Side-chain replacements in a minibinder against a RimK-type ATP-grasp protein

The target was an ATP-grasp fold RimK-type domain-containing protein from Myxococcaceae, possibly represented here by a single domain.

Target sequence: MILVMGPVDELLTAFFLSHLTATGREYLFVDERHLGAEVRLELDWHPGPPGPGRLTGSVCFPTWRVGLESLSGIYSRLGTGGLELSQTPEARAERAHAAALLDLFPGPVANRMTAMMSNGSKPCQYAAILAAGLRVPDTLAGADWTRWEAFARGLDGDPIIKSVSDERSLVKQVSWQETRAAARPGHPLPPHQFQQRIPGANVRVHVVGASEVLACRAETQALDYRHPDATGHTVSLHAVTLPQPVADACRRLSRALGLDLSGIDLIEPPGGSSDPGDWVCLEVNTSPGFMWFEQHAGLPIAGALAAFLHAPLR

Starting minibinder: MQEMHNRLAREFQEELDETGSGEELAEYVARKYNASDKEMQDYVRASIVMVGHYNGLDPKELQKQ

The predicted pose of the binder on its target:
Amino acid sequence: MILVMGPVDELLTAFFLSHLTATGREYLFVDERHLGAEVRLELDWHPGPPGPGRLTGSVCFPTWRVGLESLSGIYSRLGTGGLELSQTPEARAERAHAAALLDLFPGPVANRMTAMMSNGSKPCQYAAILAAGLRVPDTLAGADWTRWEAFARGLDGDPIIKSVSDERSLVKQVSWQETRAAARPGHPLPPHQFQQRIPGANVRVHVVGASEVLACRAETQALDYRHPDATGHTVSLHAVTLPQPVADACRRLSRALGLDLSGIDLIEPPGGSSDPGDWVCLEVNTSPGFMWFEQHAGLPIAGALAAFLHAPLR
Amino acid sequence: MQEMHNRLAREFQEELDETGSGEELAEYVARKYNASDKEMQDYVRASIVMVGHYNGLDPKELQKQ
């Protein structure tokens, strides 16, 4: 059966559970608010020379338990809820056990806690993007305004300012004059990421497991297609088939980051291209909110994820 | 999207509170579902899963047609 851990009041958690229910797939649900209250994780790690060791244990409820050997795969939405979590020693300990389970489970996990940590490091993510054969935008991180002035003069247009290490920051186009007016000798700007404006179409890609690639093109005049309300523009989504070399680059990237579910934001070059070296990857989302893309582009992401997590291990 | 989920979950919880019956809730949900487009059907299914779990009701029984 599939283990799902997360807050059921969070829509994507509830949406995925509703998919499993409607398609008759067996699942065990652990609401994160019950960890350290009515739910406990008993985990035993057995170092195994030779080989990678073995995890045993159970998901424990007040009157019953499920052995970890009954689980085929894990989907985690831990930490995505809007409600405060208990801070008792018991609740903190069980949330730590849940994080350990995500990393130690021998089967499919969307996503392992260690793999999601790559989301907080843009330099590491950019290295993997380049190694997969995709481009990254020109960027300058830091508060040295002299370097920022030289970088901004090298761009084709006004720079886009984006907070360092905040994937959810709104992207703004600002003039060089505004940027320069904010920077003064002896008063460096806060750390910011400058990005050039990149011509081409926004393409969102979901990679599920080793092989499934589900892509859509966004058509909009908004500066950030994920937040059209900020500019008053509308967005339409259309499912697309990536050129095979580009799809393969996305698979390599997702695997290099250790992700079994990834959301990859690409810029397709004007006129298209089958060369991954012509495509720009803006970021990889390690905990993608995929429901909107499924609804509006018809991408069967929940079905692909459920099939991946249900498949026998090894 | 989250606001729609929250609103439907409240609607279904109120129906359960008024009738005191999981069976009557399931019938209400089935009517709501069948009157809805595909986008709204996704929200209906997600929201009844939330209400089922909060009330110790089996979500499979609440979605039966």
């Amino acid at each position: 059966m599939i283990l799902v851990m997360g807050p059921v009041d969070e829509l994507l958690t509830a949406f995925f559970l509703s998919h499993l229910t409607a398609t008759g797939r067996e699942y065990l649900f652990v609401d994160e608010r019950h960890l350290g209250a009515e739910v406990r994780l008993e985990l035993d790690w057995h170092p195994g020379p030779p080989g990678p060791g073995r995890l045993t244990g159970s998901v424990c409820f007040p009157t019953w338990r499920v052995g970890l050997e009954s689980l085929s795969g894990i989907y985690s939405r831990l930490g995505t809820g809007g409600l405060e979590l208990s801070q008792t020693p018991e609740a903190r300990a069980e949330r730590a056990h849940a994080a350990a389970l995500l990393d130690l489970f021998p089967g499919p996990v969307a996503n392992r806690m260690t793999a999601m940590m790559s989301n907080g490091s843009k330099p590491c993510q950019y290295a993997a993007i380049l190694a997969a054969g995709l481009r990254v935008p020109d960027t300058l991180a830091g508060a040295d305004w002299t370097r920022w002035e030289a970088f901004a003069r090298g761009l084709d247009g006004d720079p886009i300012i984006k907070s360092v290490s905040d994937e959810r920051s709104l992207v703004k186009q600002v003039s060089w004059q505004e940027t320069r007016a904010a920077a003064r000798p002896g008063h460096p700007l806060p750390p910011h990421q400058f990005q050039q404006r990149i011509p081409g179409a926004n393409v969102r890609v979901h990679v599920v497991g080793a092989s499934e690639v589900l892509a859509c093109r966004a058509e909009t005049q908004a500066l950030d297609y994920r937040h059209p309300d900020a500019t008053g523009h509308t967005v339409s989504l259309h499912a697309v088939t990536l050129p095979q070399p580009v799809a393969d680059a996305c698979r390599r990237l997702s695997r290099a980051l250790g992700l079994d579910l990834s959301g990859i934001d690409l810029i397709e070059p004007p006129g298209g291209s089958s060369d991954p070296g012509d495509w720009v990857c803006l970021e990889v989302n390690t905990s993608p909110g995929f429901m909107w893309f499924e609804q509006h582009a018809g991408l069967p992401i929940a079905g692909a994820l459920a099939a991946f997590l249900h498949a026998p291990l090894r | 999207m989250q606001e729609m989920h929250n609103r439907l979950a409240r609607e279904f919880q109120e129906e359960l509170d008024e009738t005191g019956s999981g069976e009557e809730l399931a019938e209400y949900v089935a009517r709501k579902y069948n009157a809805s487009d595909k986008e709204m059907q996704d929200y209906v299914r997600a929201s009844i899963v939330m209400v089922g779990h909060y009330n110790g009701l089996d979500p499979k029984e609440l979605q039966k047609q």

All structures and binding effects described here were predicted by computation, and none was measured.

Mutant 1. The starting binder received p.Asn6Lys + p.His53Met. Asn6 had grazed target Asp9, and His53 had rested against target Val8 and Phe29. By the score the mutant was far inferior, and the starting design remained the running best. No reliable binding pose emerged. Losing a flat ring beside target Phe29 may have mattered, but the two replacements could not be judged separately.

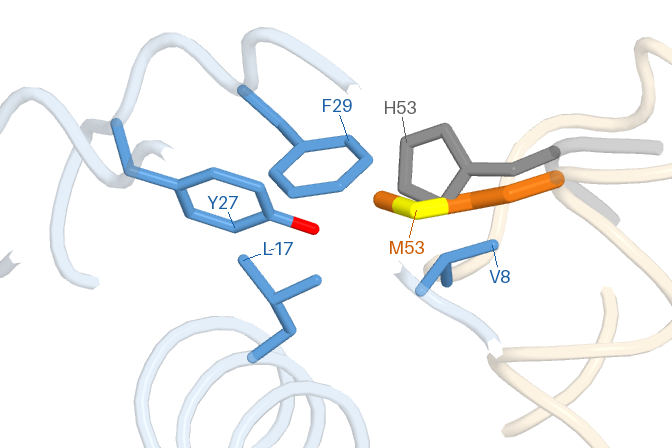
The site of p.His53Met with target Val8, Leu17, Tyr27 and Phe29, showing the old side chain in gray, the new one in orange and target residues in blue. In every panel, a dashed line is a polar contact in that particular model; the text counts only contacts that most of the models share.

Mutant 2. In p.Gln2Tyr + p.Tyr54Glu, two hydrogen-bonding residues were replaced. Gln2 had bonded to the backbone of target Asp9 and Leu11 and packed against Leu11, while Tyr54 had contacted target Val8 and Arg33, hydrogen-bonding to the latter. The pair proved far inferior and was discarded. Tyr2 found no lasting contact. Glu54 kept Val8 and formed a salt bridge with Arg33, but lay near the like charge of target Asp31. Binder Met1 also lost target Met291, and binder Glu39 lost its backbone hydrogen bond to target Gln295. The salt bridge apparently could not offset these costs.

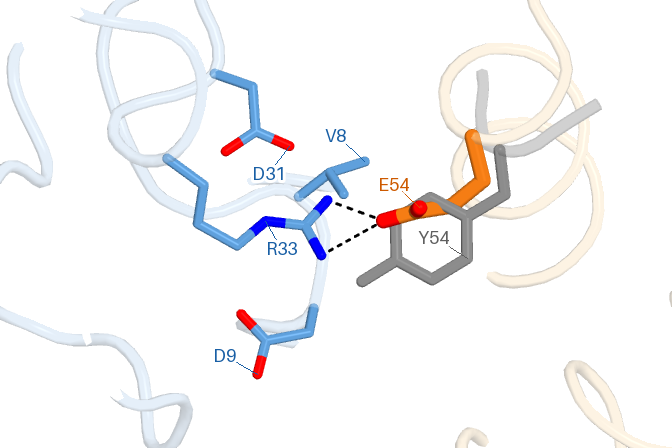
The replacement p.Tyr54Glu beside target Val8, Asp9, Asp31 and Arg33.

Mutant 3. The replacements p.Asp42Asn + p.Met50Ser both fell in the binder's third helix. Asp42 had lain against target Phe15 and hydrogen-bonded to target Gln295, and Met50 had covered target Val8 and Asp9. The score placed this mutant far below the running best, and it could not be positioned with confidence. Serine was probably too short and polar to stand in for methionine, although removing the charge at position 42 may also have hurt.

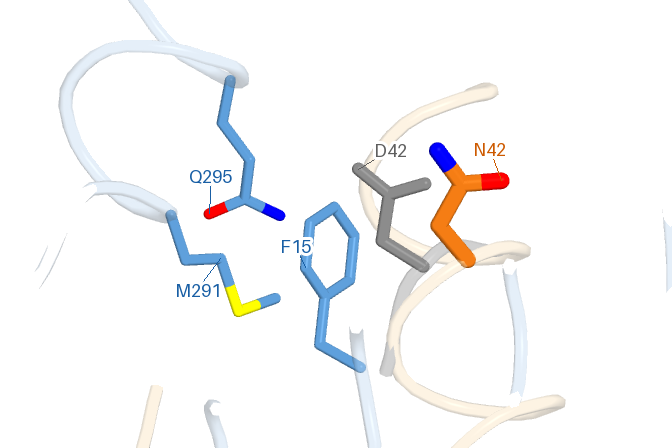
The replacement p.Asp42Asn, overlaid on the earlier pose, with target Phe15, Met291 and Gln295.

Mutant 4. The single replacement p.Met1Leu altered the binder's first residue, which had nestled against target Leu11, Met291 and Trp292. The result was far inferior and was not kept. No dependable pose was found. Since leucine is also hydrophobic, the site seemed to require something more particular, perhaps the reach and flexibility of an unbranched chain.

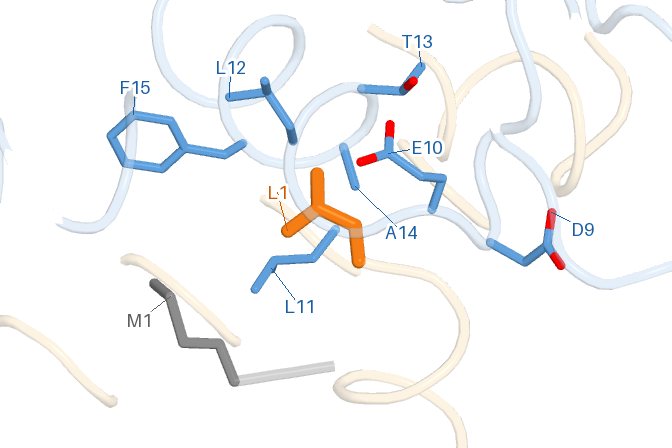
The replacement p.Met1Leu, overlaid on the earlier pose, near target residues Asp9 through Phe15.

Mutant 5. Next came p.His5Phe + p.Tyr54Arg. His5, in the first helix, had touched only target Leu11, and Tyr54 still held target Val8 and Arg33. This mutant was superior by the score and became the running best. Phe5 spread across target Asp9, Leu11 and Ala14, whereas Arg54 merely brushed Val8, and binder Ala46 lost contact with target Phe15. A nonpolar ring suited to the Leu11 and Ala14 surface was the likelier source of the gain, though neither replacement was tested alone.

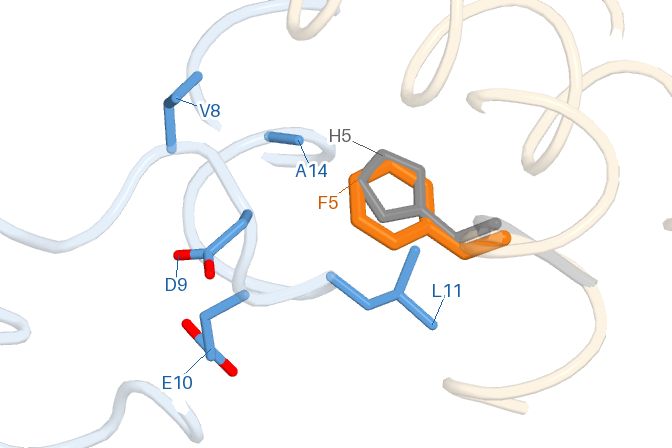
The replacement p.His5Phe among target Val8, Asp9, Glu10, Leu11 and Ala14.

Mutant 6. The new running best received p.Gln2Ser + p.Tyr43Arg. Gln2 had bonded to the backbone of target Asp9 and Leu11, and Tyr43, in the third helix, had packed against target Leu11 and Met291. The combination scored as far inferior and was dropped. The binder moved, leaving Ser2 only faintly in touch with target Leu11 and Arg43 with target Gln295, and the backbone bond from binder Glu39 disappeared. Serine probably lacked glutamine's reach, and a charged arginine was a poor match for two hydrophobic partners.

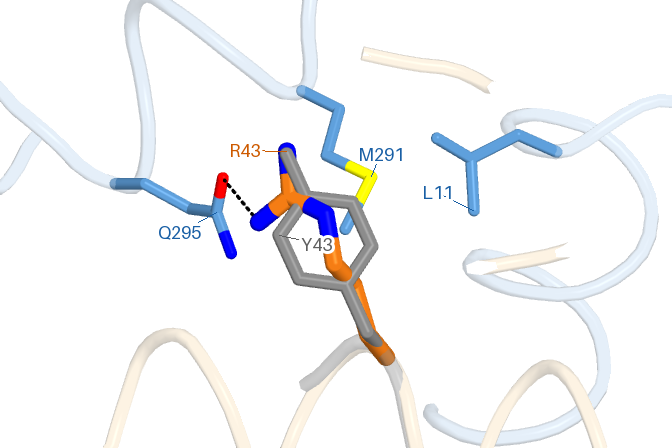
The replacement p.Tyr43Arg with target Leu11, Met291 and Gln295.

Mutant 7. With p.Tyr43Met + p.Met50Asn, the binder gave up the ring lying on target Leu11 and Met291 and the side chain covering target Val8 and Asp9. It was far inferior to the running best, which stood. The pose changed, neither new residue held a stable contact, and binder Glu39 no longer bonded to target Gln295. Disturbing two packing points on one helix presumably left too little to hold it in place.

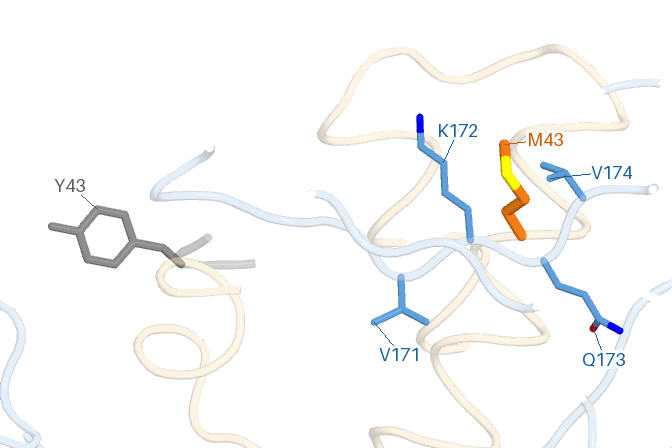
The replacement p.Tyr43Met, with the old binder overlaid on the new pose, and target Val171, Lys172, Gln173 and Val174.

Mutant 8. On its own, p.Tyr43Asn put a small amide where the ring had met target Leu11 and Met291. The score rated it inferior, and tyrosine was retained. Asn43 only skimmed target Leu11, Met291 and Gln295, and the backbone bond from binder Glu39 was again lost. This isolated replacement suggested that the ring both covered hydrophobic surface and steadied the neighboring turn of helix against the target.

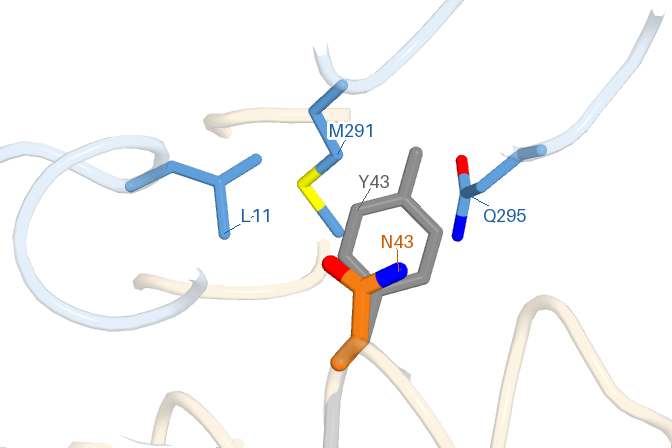
The replacement p.Tyr43Asn facing target Leu11, Met291 and Gln295.

Mutant 9. Two charged residues were exchanged in p.Glu39Leu + p.Lys60Gln. Glu39 had bonded through its backbone to target Gln295, and Lys60, in the fourth helix, had leaned on target Thr21. The mutant was about level with the running best and was not adopted. Leu39 packed against target Gln295 and His296, Gln60 kept Thr21, and binder His53 lost target Val8. Neither charge appeared essential, although opposing effects could have canceled.

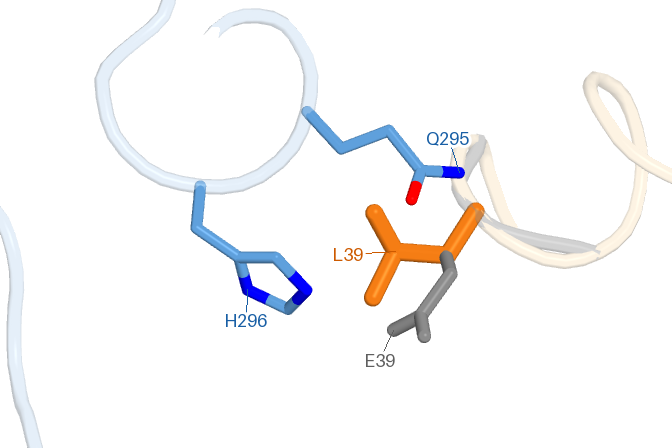
The replacement p.Glu39Leu next to target Gln295 and His296.

Mutant 10. The replacement p.Phe5Lys removed the ring that spanned target Asp9, Leu11 and Ala14. By the score it was far inferior, so Phe5 stayed. The model gave no trustworthy pose. Although lysine might in principle have paired with target Asp9 or Glu10, the result implied that covering the nonpolar surface mattered more than complementing nearby acids.

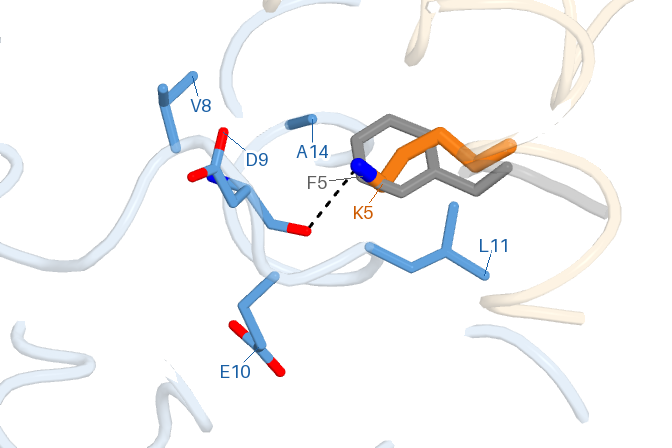
The replacement p.Phe5Lys with target Val8, Asp9, Glu10, Leu11 and Ala14.

Mutant 11. In p.Asp42Glu + p.Tyr43Ala, one side chain grew and its neighbor shrank. Asp42 had engaged target Phe15 and Gln295, and Tyr43 had engaged target Leu11 and Met291. This pair was far inferior and was set aside. Glu42 still hydrogen-bonded to Gln295 and packed against it, but left Phe15, and Ala43 made no persistent contact. Binder Met1 lost target Trp292, and binder Glu39 lost its backbone bond. Removal of the ring was a plausible main cause, given mutant 8, but the longer acid may have contributed.

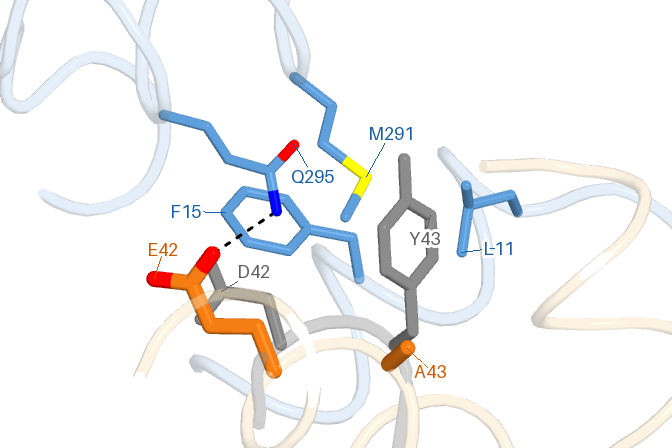
The replacements p.Asp42Glu + p.Tyr43Ala with target Leu11, Phe15, Met291 and Gln295.

Mutant 12. The pair p.Asp42Tyr + p.Arg54Val replaced the aspartate contacting target Phe15 and Gln295 and the arginine that just reached target Val8. It came out inferior, leaving the running best unchanged. Tyr42 packed against target Phe15, Met291 and Gln295, Val54 against target Val8, and binder Glu39 gained packing on Gln295. The added packing thus did not predict the outcome. Possible costs were the lost hydrogen bond at position 42 and valine's weak tendency to form helices.

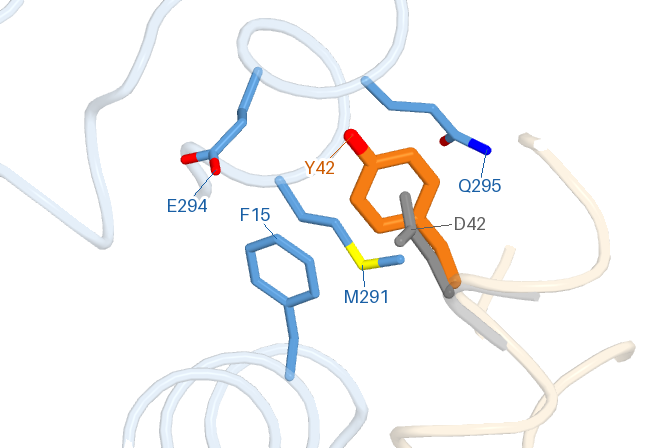
The replacement p.Asp42Tyr among target Phe15, Met291, Glu294 and Gln295.

Mutant 13. With p.Met1Ile, the residue touching target Leu11, Met291 and Trp292 was changed again. The mutant was far inferior by the score and was rejected. As with leucine, no convincing pose formed. Both branched isomers had now fared badly, strengthening the inference that methionine's slender shape suited this site.

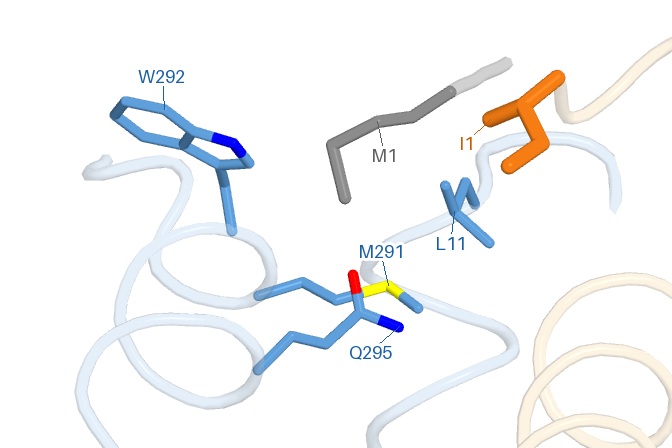
The replacement p.Met1Ile, overlaid on the earlier pose, with target Leu11, Met291, Trp292 and Gln295.

Mutant 14. The binder next received p.Met50Leu + p.His53Val. Met50 had covered target Val8 and Asp9. In the running best, His53 contacted target Val8, Tyr27 and Phe29 and hydrogen-bonded to Tyr27. The score was essentially unchanged, and neither replacement was carried forward. Leu50 preserved both contacts, while Val53 kept Val8 and Phe29 but gave up Tyr27. Position 50 therefore seemed to tolerate another sizeable hydrophobic residue, and neither a ring nor a hydrogen bond appeared indispensable at position 53.

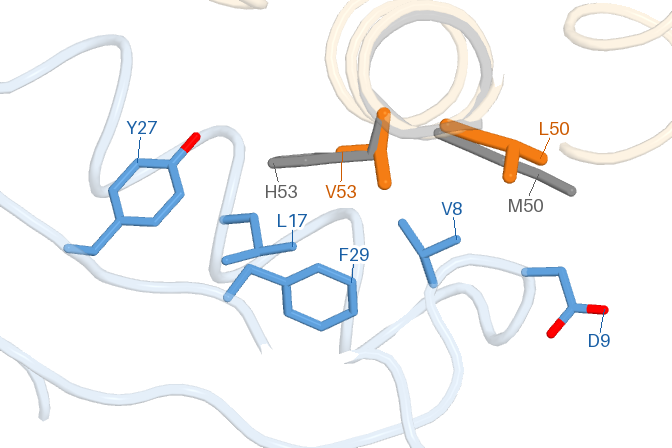
The replacements p.Met50Leu + p.His53Val with target Val8, Asp9, Leu17, Tyr27 and Phe29.

Mutant 15. Near the binder's C-terminus, p.Gln63Met changed a fourth-helix residue that had rested on target Thr21. It was superior by the score and took over as the running best. Met63 retained Thr21 and also reached target Ala22. A nonpolar chain of similar length probably suited the methyl groups of these two residues better than an amide had.

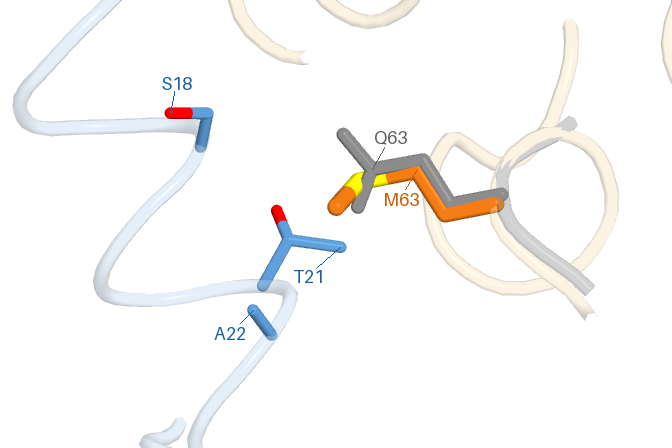
The replacement p.Gln63Met alongside target Ser18, Thr21 and Ala22.

Mutant 16. The replacements p.Ala46Gly + p.Lys60Glu affected an alanine packed against target Ala14 and a lysine that now only glanced off target Thr21. The score judged the mutant far inferior, and it was not retained. Gly46 made marginal contact with target Ala14 and Ser18, and Glu60 remained at the fringe of Thr21. Glycine probably left a gap and loosened the third helix, though an effect of the charge reversal could not be excluded.

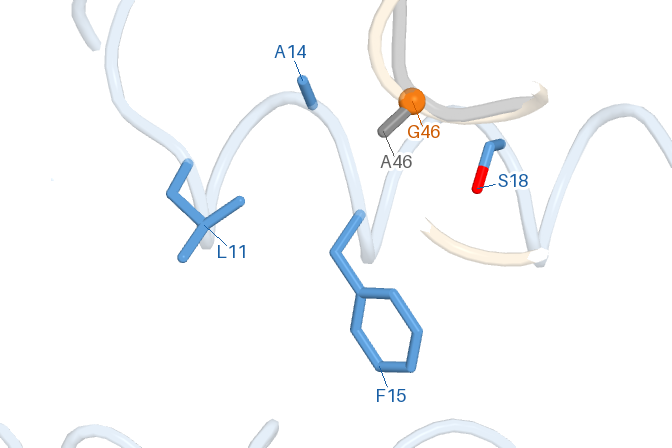
The replacement p.Ala46Gly opposite target Leu11, Ala14, Phe15 and Ser18.

Mutant 17. Adjacent residues were changed in p.Gly52Ala + p.His53Phe. Gly52 had no regular target contact, while His53 packed against target Tyr27 and Phe29 and hydrogen-bonded to Tyr27. This mutant was superior and became the running best. Phe53 contacted target Val8 as well as both aromatic residues, and Ala52 remained clear of the target. Elsewhere, binder Phe5 gained target Glu10, binder Ala46 regained target Phe15, and binder Met63 reached target Ser18. Phenylalanine may have fitted the hydrophobic patch better while alanine stiffened the helix, but their shares were not resolved.

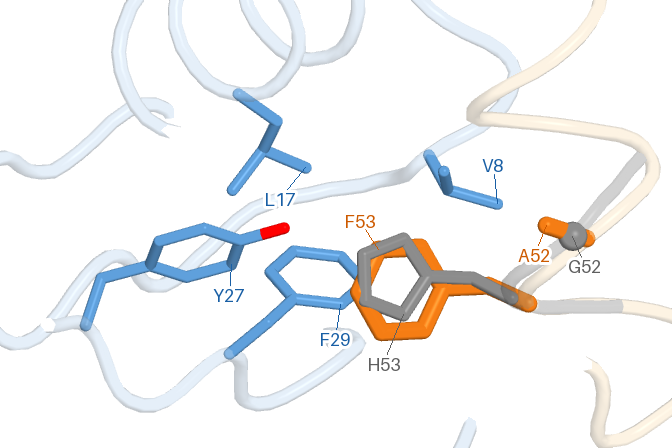
The replacements p.Gly52Ala + p.His53Phe with target Val8, Leu17, Tyr27 and Phe29.

The best design overall was mutant 17, carrying p.His5Phe + p.Gly52Ala + p.His53Phe + p.Tyr54Arg + p.Gln63Met. By the score it was far superior to the starting binder, and its interface was predicted with confidence.

Final minibinder: MQEMFNRLAREFQEELDETGSGEELAEYVARKYNASDKEMQDYVRASIVMVAFRNGLDPKELMKQ

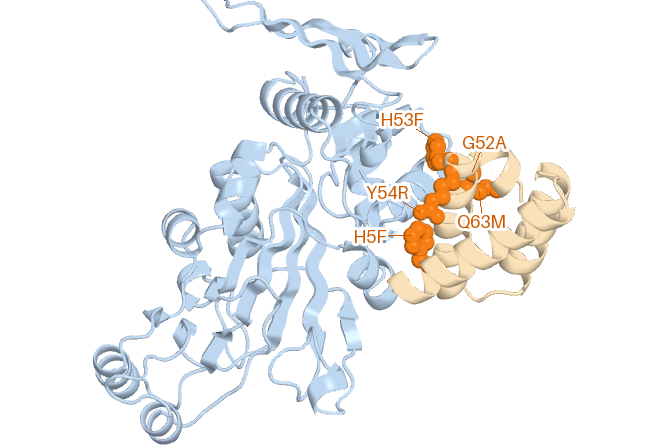
The whole final complex, with the target in pale blue, the binder in pale orange and the side chains that differ from the start as orange spheres.

The predictions favored a binder that covered the target's hydrophobic surface with well-shaped side chains. Around target Leu11, they preferred unbranched methionine at binder position 1, phenylalanine at 5 and tyrosine at 43, each supported by single replacements. Along the third helix, the favored designs had alanine at 46 against target Ala14 and Phe15, an untested valine at 49 against target Leu17 and Ser18, and methionine or leucine at 50 over target Val8 and Asp9. Phenylalanine at 53, accompanied by alanine at 52, suited target Val8, Tyr27 and Phe29, and methionine at 63 extended the interface over target Thr21 and Ala22.

Among polar residues, the predictions favored keeping binder Gln2 for the backbone of target Asp9 and Leu11, and binder Asp42 for target Gln295, although both were varied only in pairs. Binder positions 39 and 60 looked more permissive, and binder Arg54 ended near the like charge of target Arg33 with no demonstrated benefit of its own. The choices to avoid, according to the predictions, were branched residues at position 1, lysine at 5, loss of the ring at 43 and, less certainly, small polar residues at 50 or glycine at 46.